Side-chain changes in a minibinder against a Ruminiclostridium DUF2634 domain-containing protein

The site poses a problem of mixed chemistry. Its strands, edged by loops and a helix, set aromatic rings beside acidic and hydroxyl groups, so a binder must cover nonpolar surface without stranding the polar atoms next to it. The target is a DUF2634 domain-containing protein from Ruminiclostridium, possibly a single domain of it, and the binder is a helical minibinder of 93 residues. All structures and binding outcomes here come from computation, and none is a measurement.

Target sequence: MEIEDFVLDDHYYETEAEGVLVKIHKDSMNQNTVAYANKILDLYFYKKPEIIEYILNYCVLDFYEGNYNRDEILERLKEADIEIVNDRWGCLSWKKHDLDEHIIQVEFNDEMQLSYVSIES

Starting binder sequence: GSSLFRPDNPAGPEALQILKEGMLLVYKAEKAGASKRELFEIMLEHNVRAMAAVKELGTPEDVEDLIVFFKFKYFDKPEELKEVLERVLAVVQ

Predicted starting complex, target first:
């Protein structure tokens, strides 16, 4: 992704890359956050099974207990959106999954070090 | 934020565990039909406890990192962010 690929939409500069929506907070948009977004996009695809295992074990299996088992969650989860806060921080957001109306988020820093999972209404 | 949430910083894991407990309690309350205000208050109390843990176990830089974390988490919820910041800043005085 190049800086000129991003289009401002409200609070975020947005583009689609490799089927993933990538958002950068407008106040931190520069060449460094675009470079970080590119690194995170590569790490997302490279580490995706590990990332999904992390969110399942953190809270997602427990949250959907009685409604969906592991295989059903994996089938329904789909792609995350990538949100870049600055050149060191961001989150992955599963919003358009086939589970329910909740948003599943995992926060990361540095080279996709996962730190916190939340399920938002 | 990177220094607070490193695995070798004792303040980070403690604060994150408190935040996780709050999120799981919010989930149970949501299923039990609690109001949006009740859900926010549960999470708010855990946000305050997480800040208290960071104040006790961490550095002033760790406190600032947690403030940045809350600003990010509540970015699109300005009324909630204001209340969160008022409560957590009161803890660090």
């Amino acid at each position: 992704m190049e800086i000129e690929d991003f289009v401002l939409d409200d609070h975020y500069y947005e583009t689609e890359a490799e089927g993933v929506l990538v958002k950068i907070h407008k106040d931190s948009m520069n060449q460094n956050t675009v470079a970080y977004a590119n690194k995170i996009l590569d790490l997302y695809f490279y580490k995706k099974p590990e990332i999904i295992e992390y969110i399942l074990n953190y809270c997602v299996l427990d949250f959907y207990e009685g409604n969906y088992n592991r295989d059903e969650i994996l089938e329904r989860l789909k792609e995350a959106d990538i949100e870049i806060v600055n050149d060191r921080w961001g989150c992955l957001s599963w919003k358009k999954h086939d589970l329910d109306e909740h948003i599943i988020q995992v926060e990361f820093n540095d080279e996709m070090q996962l730190s916190y999972v939340s399920i938002e209404s | 934020g990177s220094s607070l949430f490193r695995p070798d910083n004792p303040a980070g894991p403690e604060a994150l565990q408190i935040l996780k407990e709050g999120m799981l309690l919010v989930y149970k309350a949501e299923k039990a039909g609690a109001s949006k205000r009740e859900l926010f208050e549960i999470m708010l109390e855990h946000n305050v406890r997480a800040m208290a843990a960071v104040k006790e176990l961490g550095t002033p830089e760790d406190v600032e990192d947690l403030i940045v974390f809350f600003k990010f988490k509540y970015f699109d919820k300005p009324e909630e962010l204001k209340e969160v910041l008022e409560r957590v800043l009161a803890v660090v005085q």

In the starting model, binder helix 1 runs past target Y116, Y58, C59 and F63, while helix 3 lies across the strands that carry target W89 and E107. The binder's N-terminal loop also reaches W89. Each mutant is built on the baseline, meaning the best design so far, and is compared with it. All mutations are in the binder.

1. F5D, in the N-terminal loop, is disfavored by the calculation. The phenylalanine rests against target W89, whereas the aspartate gives up that contact and hydrogen bonds to target N109. Binder F69 also comes off W89, and binder L16 and F72 lose target S115 and H25. A small charged group seems a poor substitute for a ring beside the tryptophan. F5 stays.

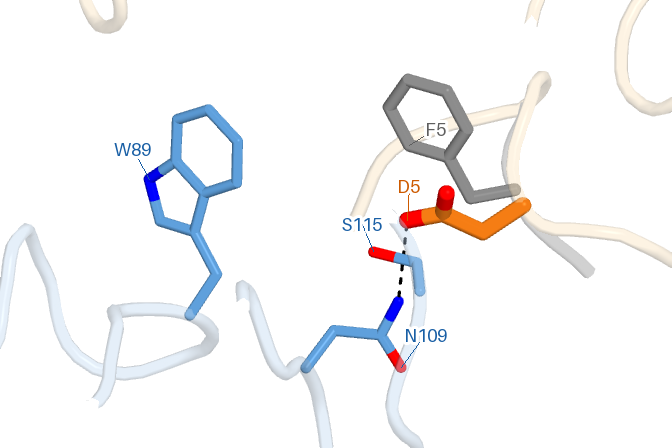
F5D with target W89, N109 and S115, showing the old side chain in gray, the new one in orange and target residues in blue. In every panel, a dashed line is a polar contact in that particular model; the description keeps to bonds found in a majority of the models.

2. M23E, in helix 1, is expected to hurt. Methionine lies against target C59. Glutamate instead meets target Y116 and S118 and hydrogen bonds to the tyrosine, but it brings a negative charge close to target E120. Binder K73 also loses its salt bridges to target E107 and E120 and its hydrogen bond to S118. Repulsion and this disrupted polar network probably outweigh the new bond, and the mutation is dropped.

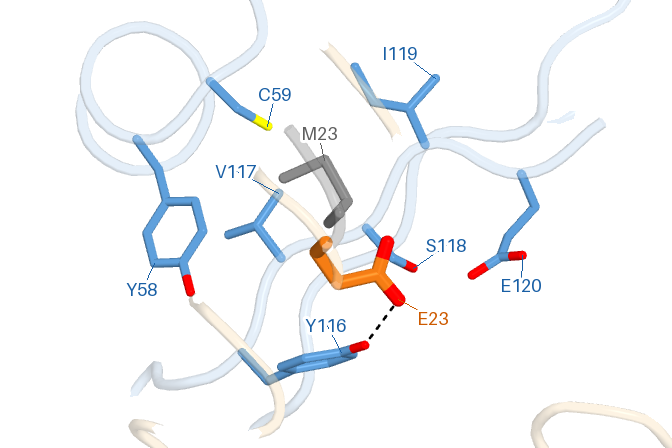
M23E with target C59, Y116, S118 and E120.

3. With Y27W, further along helix 1, the design is superior by the score. Tyrosine contacts only target F63. Tryptophan keeps F63, extends to target C59 and I119, and hydrogen bonds to the I119 backbone. The indole plausibly suits this spot because it offers a broad nonpolar face together with an NH donor. W27 enters the baseline.

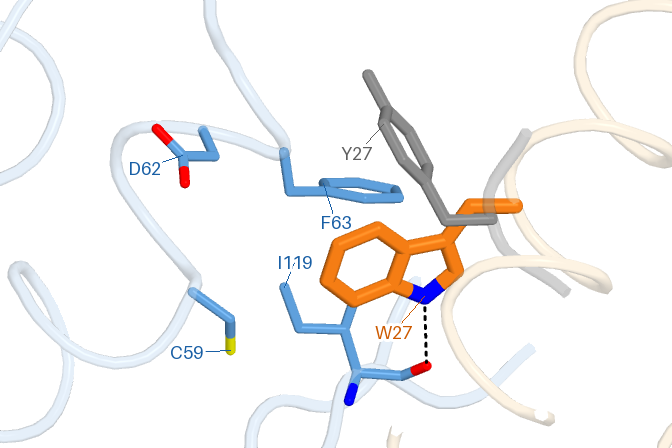
Y27W with target C59, D62, F63 and I119.

4. F5H is strongly disfavored by the calculation. In the current baseline model, F5 only grazes target N109 and S115, while histidine settles against S115 and hydrogen bonds to it. These contacts do not explain so large a penalty, although the smaller, more polar ring may hold the loop less well. The baseline keeps F5.

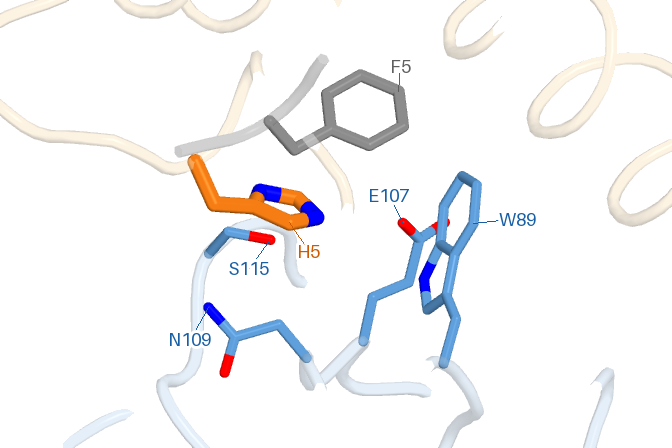
F5H with target W89, E107, N109 and S115.

5. The helix 2 mutation L39M is expected to help. Leucine has no lasting contact with the target, and methionine merely brushes target S121. The clearer changes are in the binder's N-terminal loop, where F5 gains target E107 and R6 gains target N109, while binder F72 leaves target C91. The benefit may be indirect, through a small adjustment in how the binder sits. M39 is carried forward.

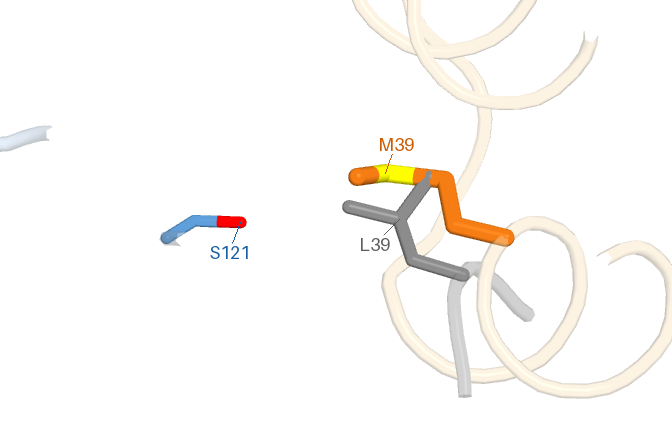
L39M with target S121.

6. S3N, near the N terminus, is inferior by the score. Serine and asparagine both make only glancing contact with target R88 and N109, but their neighbors change. Binder F5 loses target E107 and its backbone hydrogen bond to N109, and binder R6 leaves N109. Added contacts from binder E30 and F72 apparently do not compensate for the disturbed loop. S3 remains.

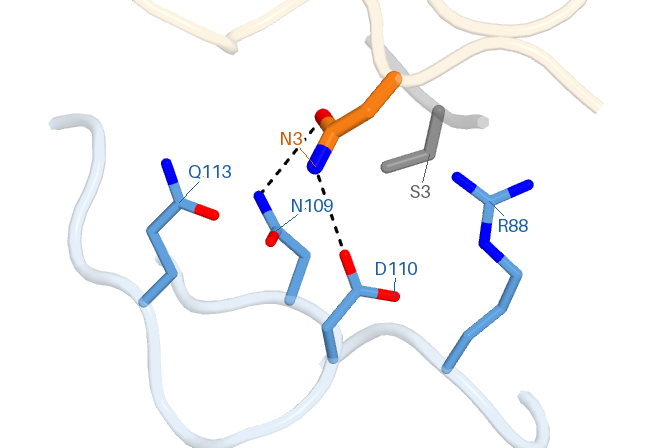
S3N with target R88, N109, D110 and Q113.

7. M23F is expected to hurt badly. Methionine fits against target C59, V117 and S118, and phenylalanine trades V117 for I119. Binder W27, a helical turn away, loses C59, and binder F5 loses its contacts with target E107 and N109. A rigid ring may crowd the neighboring tryptophan where a flexible chain leaves it room. The baseline is unchanged.

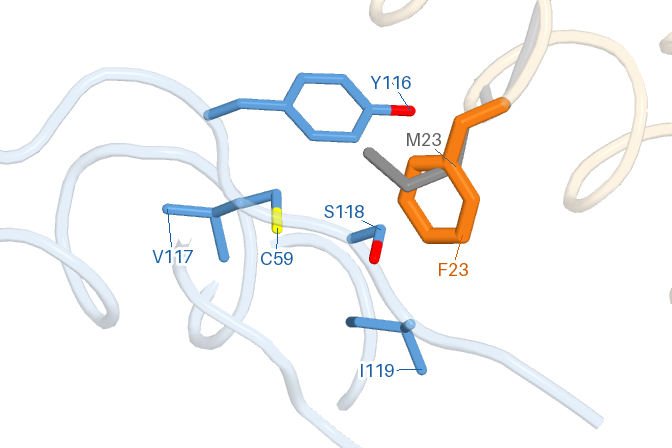
M23F with target C59, V117, S118 and I119.

8. F75A, in the loop after helix 3, leaves the score essentially level. Phenylalanine leans on target H11, and alanine makes no persistent target contact. Since the whole ring can go without a clear cost, this peripheral contact seems to add little to predicted binding. The mutation is not adopted.

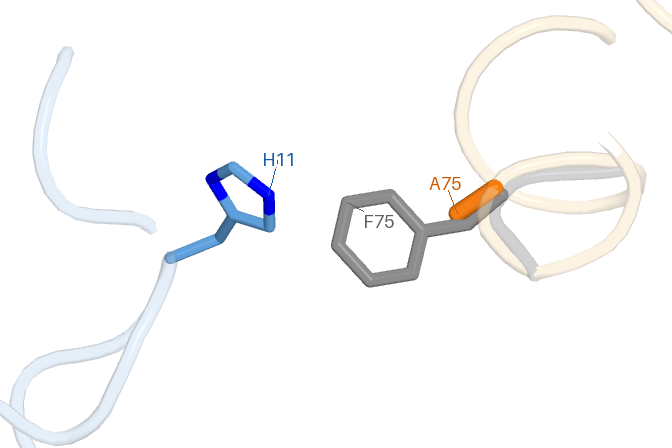
F75A with target H11.

9. The double mutant R6Y with K73I is far inferior by the score. In the N-terminal loop, arginine forms salt bridges with target D110 and E111. Tyrosine keeps the contact with target N109 and hydrogen bonds to D110, but carries no charge. In helix 3, lysine pairs with target E107 and E120 and hydrogen bonds to Q105 and S118, whereas isoleucine hardly reaches E120. Removing positive charge opposite acidic patches is the likely cause, though the cost cannot be divided between the mutations. Neither is kept.

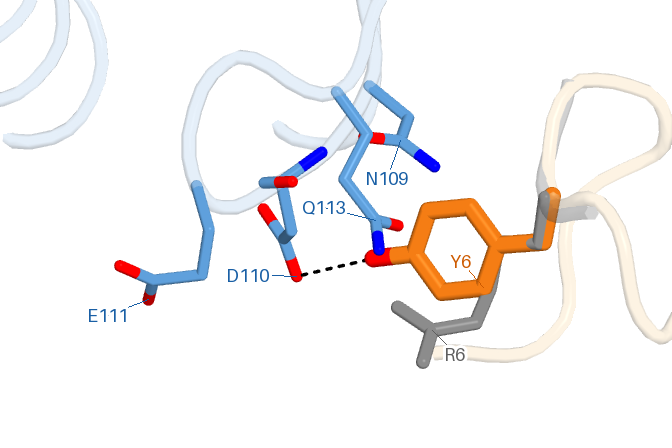
R6Y with target N109, D110, E111 and Q113.

10. The calculation heavily disfavors F5Q. In this baseline, F5 lies against target W89 and E107, and its backbone hydrogen bonds to N109. Glutamine turns to target S115 and the L114 backbone, and the binder shifts on the target. Binder R6 loses target N109 and its salt bridge to D110, and binder P7 leaves Q113. The phenyl ring appears to position the loop in a way the amide cannot. F5 is retained.

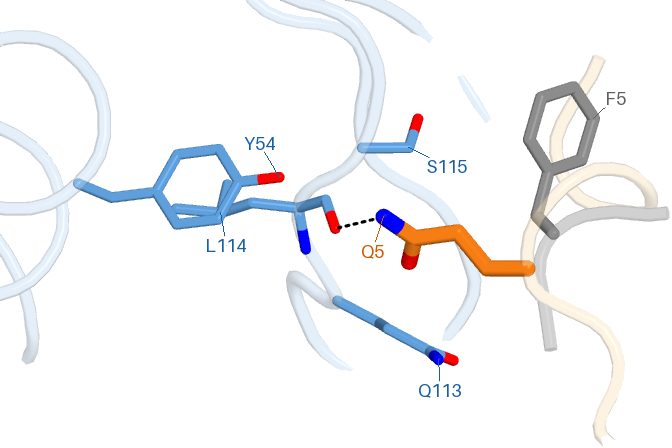
F5Q with target Y54, Q113, L114 and S115, the old binder laid onto the new pose.

11. F5L is expected to hurt considerably. Leucine still contacts target W89 and adds S115, but the E107 contact and the backbone hydrogen bond to N109 disappear. Binder R6 leaves N109, and binder D65 loses its salt bridge to target R88. Nonpolar character alone is evidently not enough, which suggests that the size and flat shape of phenylalanine matter. The baseline stands.

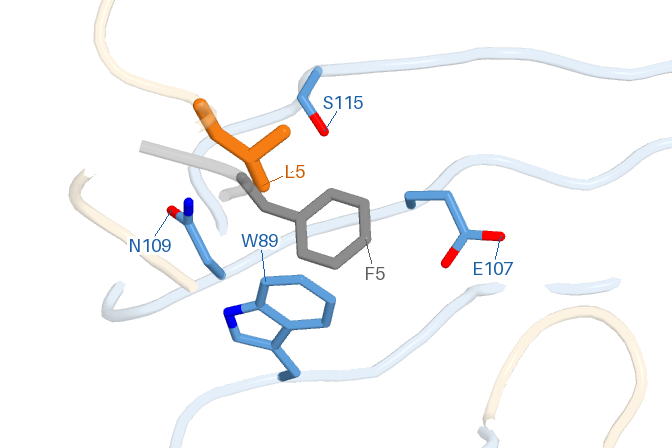
F5L with target W89, E107, N109 and S115.

12. For F72Y, in helix 3, the calculation shows no real preference. Phenylalanine sits against target Y12, H25 and V85. Tyrosine instead contacts target E83 and C91, with a hydrogen bond to E83. The new polar interaction may roughly repay the packing given up. F72 stays in the baseline.

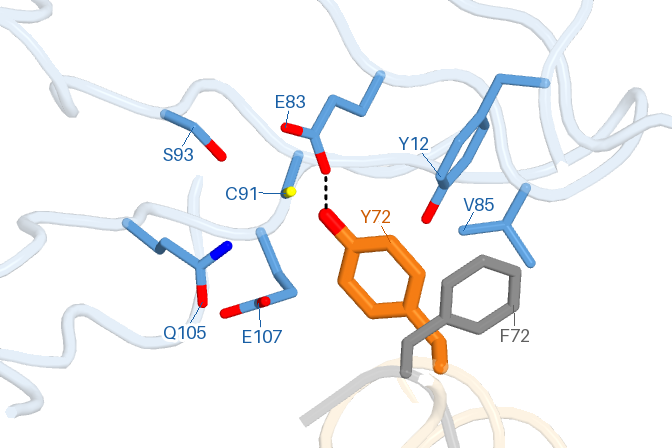
F72Y with target Y12, E83, V85 and C91.

13. Combining L16V with F72Y gives a mutant that is inferior by the score. In helix 1, leucine spans target S115 and Y116, while the shorter valine reaches only Y116. Y72 here keeps target H25 and V85 but not Y12. Binder F5 and R6 also lose target E107 and N109, respectively. Because F72Y alone is neutral on the same baseline, the smaller side chain at position 16 is the likelier culprit. Both mutations are discarded.

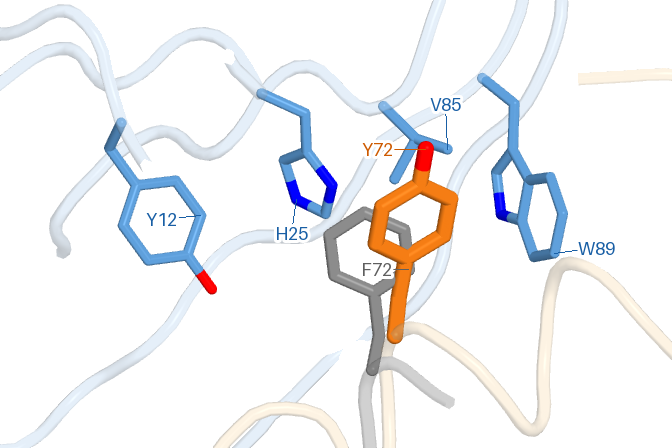
F72Y, in the mutant that also carries L16V, with target Y12, H25, V85 and W89.

14. L16F together with F75L is favored by the calculation. F16 covers the same target residues as leucine, S115 and Y116, perhaps more fully with its larger ring. L75 keeps target H11 and adds Y12. The gain comes even though binder R6 loses target N109, binder M23 loses V117, and binder E30 loses a hydrogen bond to H102. Neither mutation is tested alone, so the credit belongs to the pair, and both join the baseline.

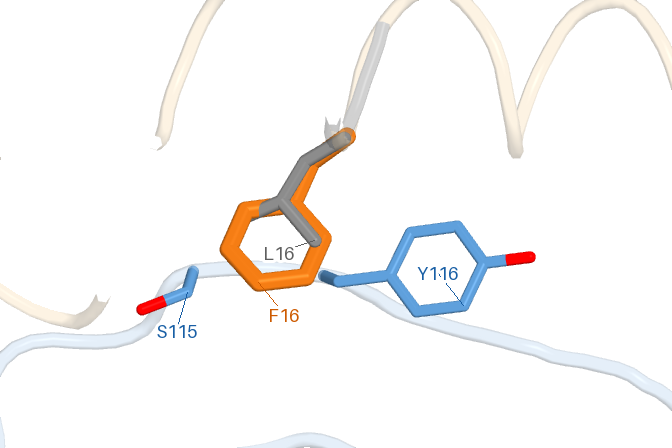
L16F with target S115 and Y116.

15. The calculation disfavors M23W. Tryptophan keeps methionine's contacts with target C59 and S118 and spreads onto F63 and I119, which binder W27 already covers. W27 then loses C59 and its hydrogen bond to the I119 backbone, and binder K20 loses its bond to the backbone of target Y58. As with phenylalanine, a ring at position 23 seems to gain surface at its neighbors' expense. M23 remains.

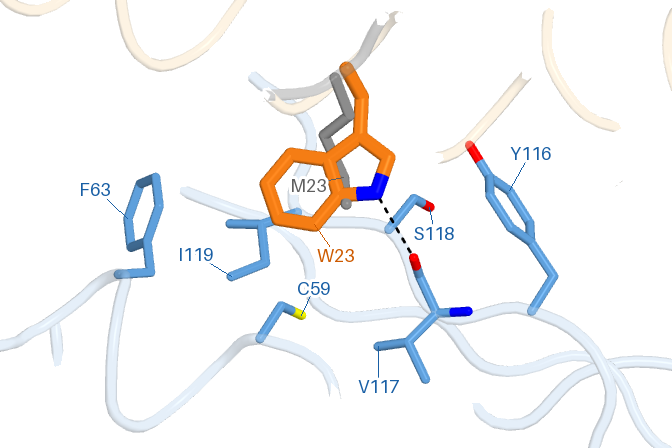
M23W with target C59, F63, S118 and I119.

16. S3L is expected neither to help nor to hurt. Leucine packs against target R88, which serine only skims, and the backbone of binder S2 gains a hydrogen bond to R88. Binder E30 and K73 add contacts with target H102 and Y116. Why these additions bring no benefit is unclear, though a mobile chain end may profit little from them. The baseline keeps serine.

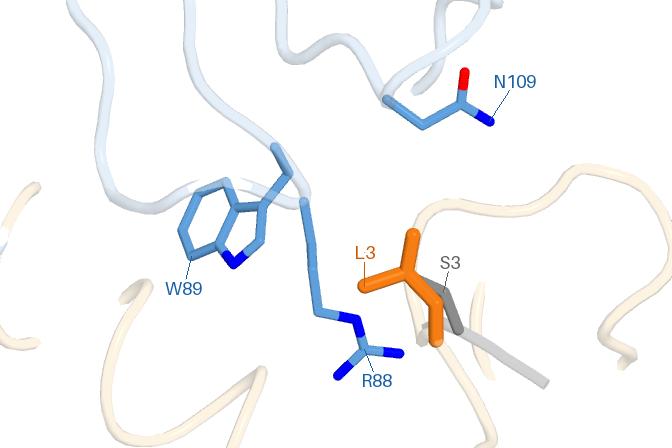
S3L with target R88, W89 and N109.

17. K20R, in helix 1, is about equal to the baseline by the score. Lysine and arginine each lie along target Y58 and hydrogen bond to its backbone, and binder M23 regains target V117 in the mutant. Either long side chain with a donor at its tip seems able to do this job. K20 is left in place.

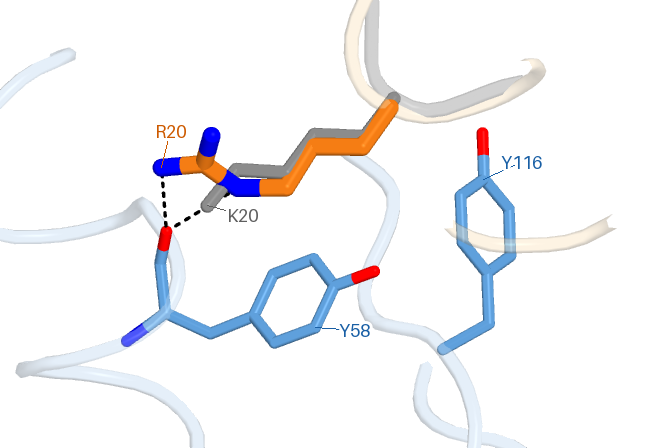
K20R with target Y58 and Y116.

18. The pairing of F5V with W27Y is strongly disfavored by the calculation. Valine touches target N109 and S115, but loses the hydrogen bonds that the F5 backbone makes to them, along with the packing against W89 and E107. Y27 keeps target F63, I119 and the hydrogen bond to the I119 backbone, but loses C59. Binder P7, D65 and F72 also lose target Q113, R88 and Y12, respectively. Earlier mutants suggest that both changes cost something, but their shares are unknown. Neither is carried forward.

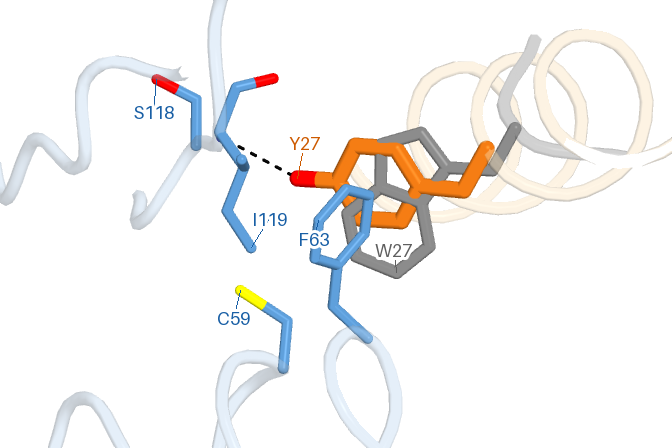
W27Y with target C59, F63, S118 and I119.

19. E61L with F69Q, both in helix 3, is expected to hurt a great deal. E61 is only marginally in contact with target R88, and leucine has no stable target partner. F69 bridges target W89, E107 and Y116, whereas glutamine retains only W89. Binder F5 also loses W89, E107 and its backbone hydrogen bond to N109. The contacts point toward a broken aromatic cluster, though no mutant separates F69Q from E61L. The baseline keeps both original residues.

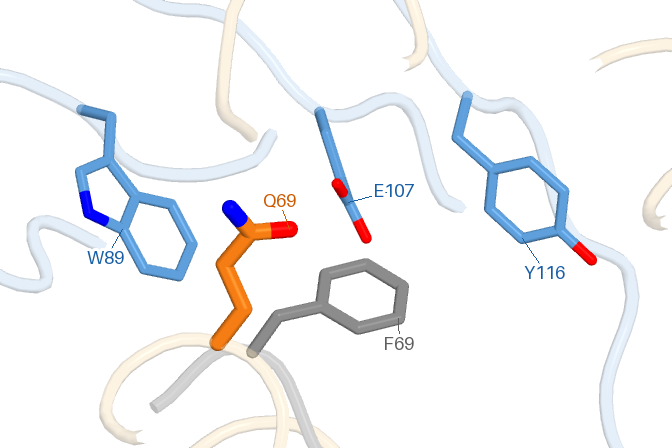
F69Q with target W89, E107 and Y116.

The best design overall is mutant 14, which carries L16F, Y27W, L39M and F75L. It is far superior to the starting design by the score, and its interface is predicted with confidence.

Final binder sequence: GSSLFRPDNPAGPEAFQILKEGMLLVWKAEKAGASKREMFEIMLEHNVRAMAAVKELGTPEDVEDLIVFFKFKYLDKPEELKEVLERVLAVVQ

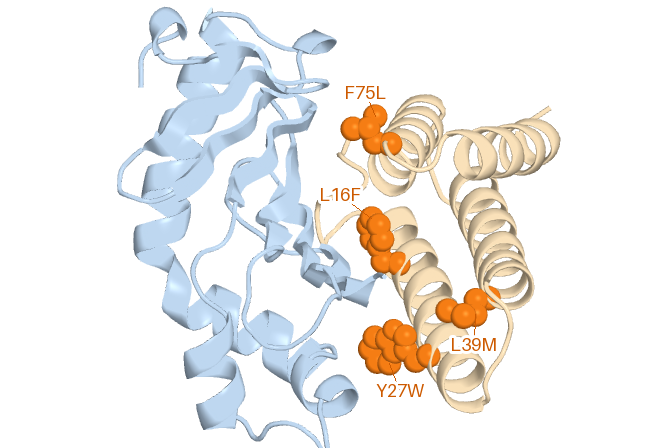
The whole final complex, with the target in pale blue, the binder in pale orange and side chains that differ from the start as orange spheres.

For this target, the predictions favor phenylalanines at binder positions 5 and 69, next to target W89 and E107. Position 5 is especially demanding, since every replacement tried is disfavored, polar or not. The evidence for F69 comes from a double mutant. Along helix 1, the predictions favor tryptophan at 27 against target C59, F63 and I119, with flexible methionine beside it at 23. Position 16 appears to want a large nonpolar side chain over target S115 and Y116, and position 20 accepts lysine or arginine against Y58.

The predictions also favor keeping the positive charges of binder R6, near target E111, and K73, between target E107 and E120, although these are only tested together. Methionine is preferred at 39, perhaps indirectly. Position 72 tolerates phenylalanine or tyrosine, and position 75 is permissive, with leucine arriving alongside F16. The changes to avoid are an acid or a ring at 23, asparagine at 3, and polar replacements that gain a hydrogen bond while giving up the packing around target W89.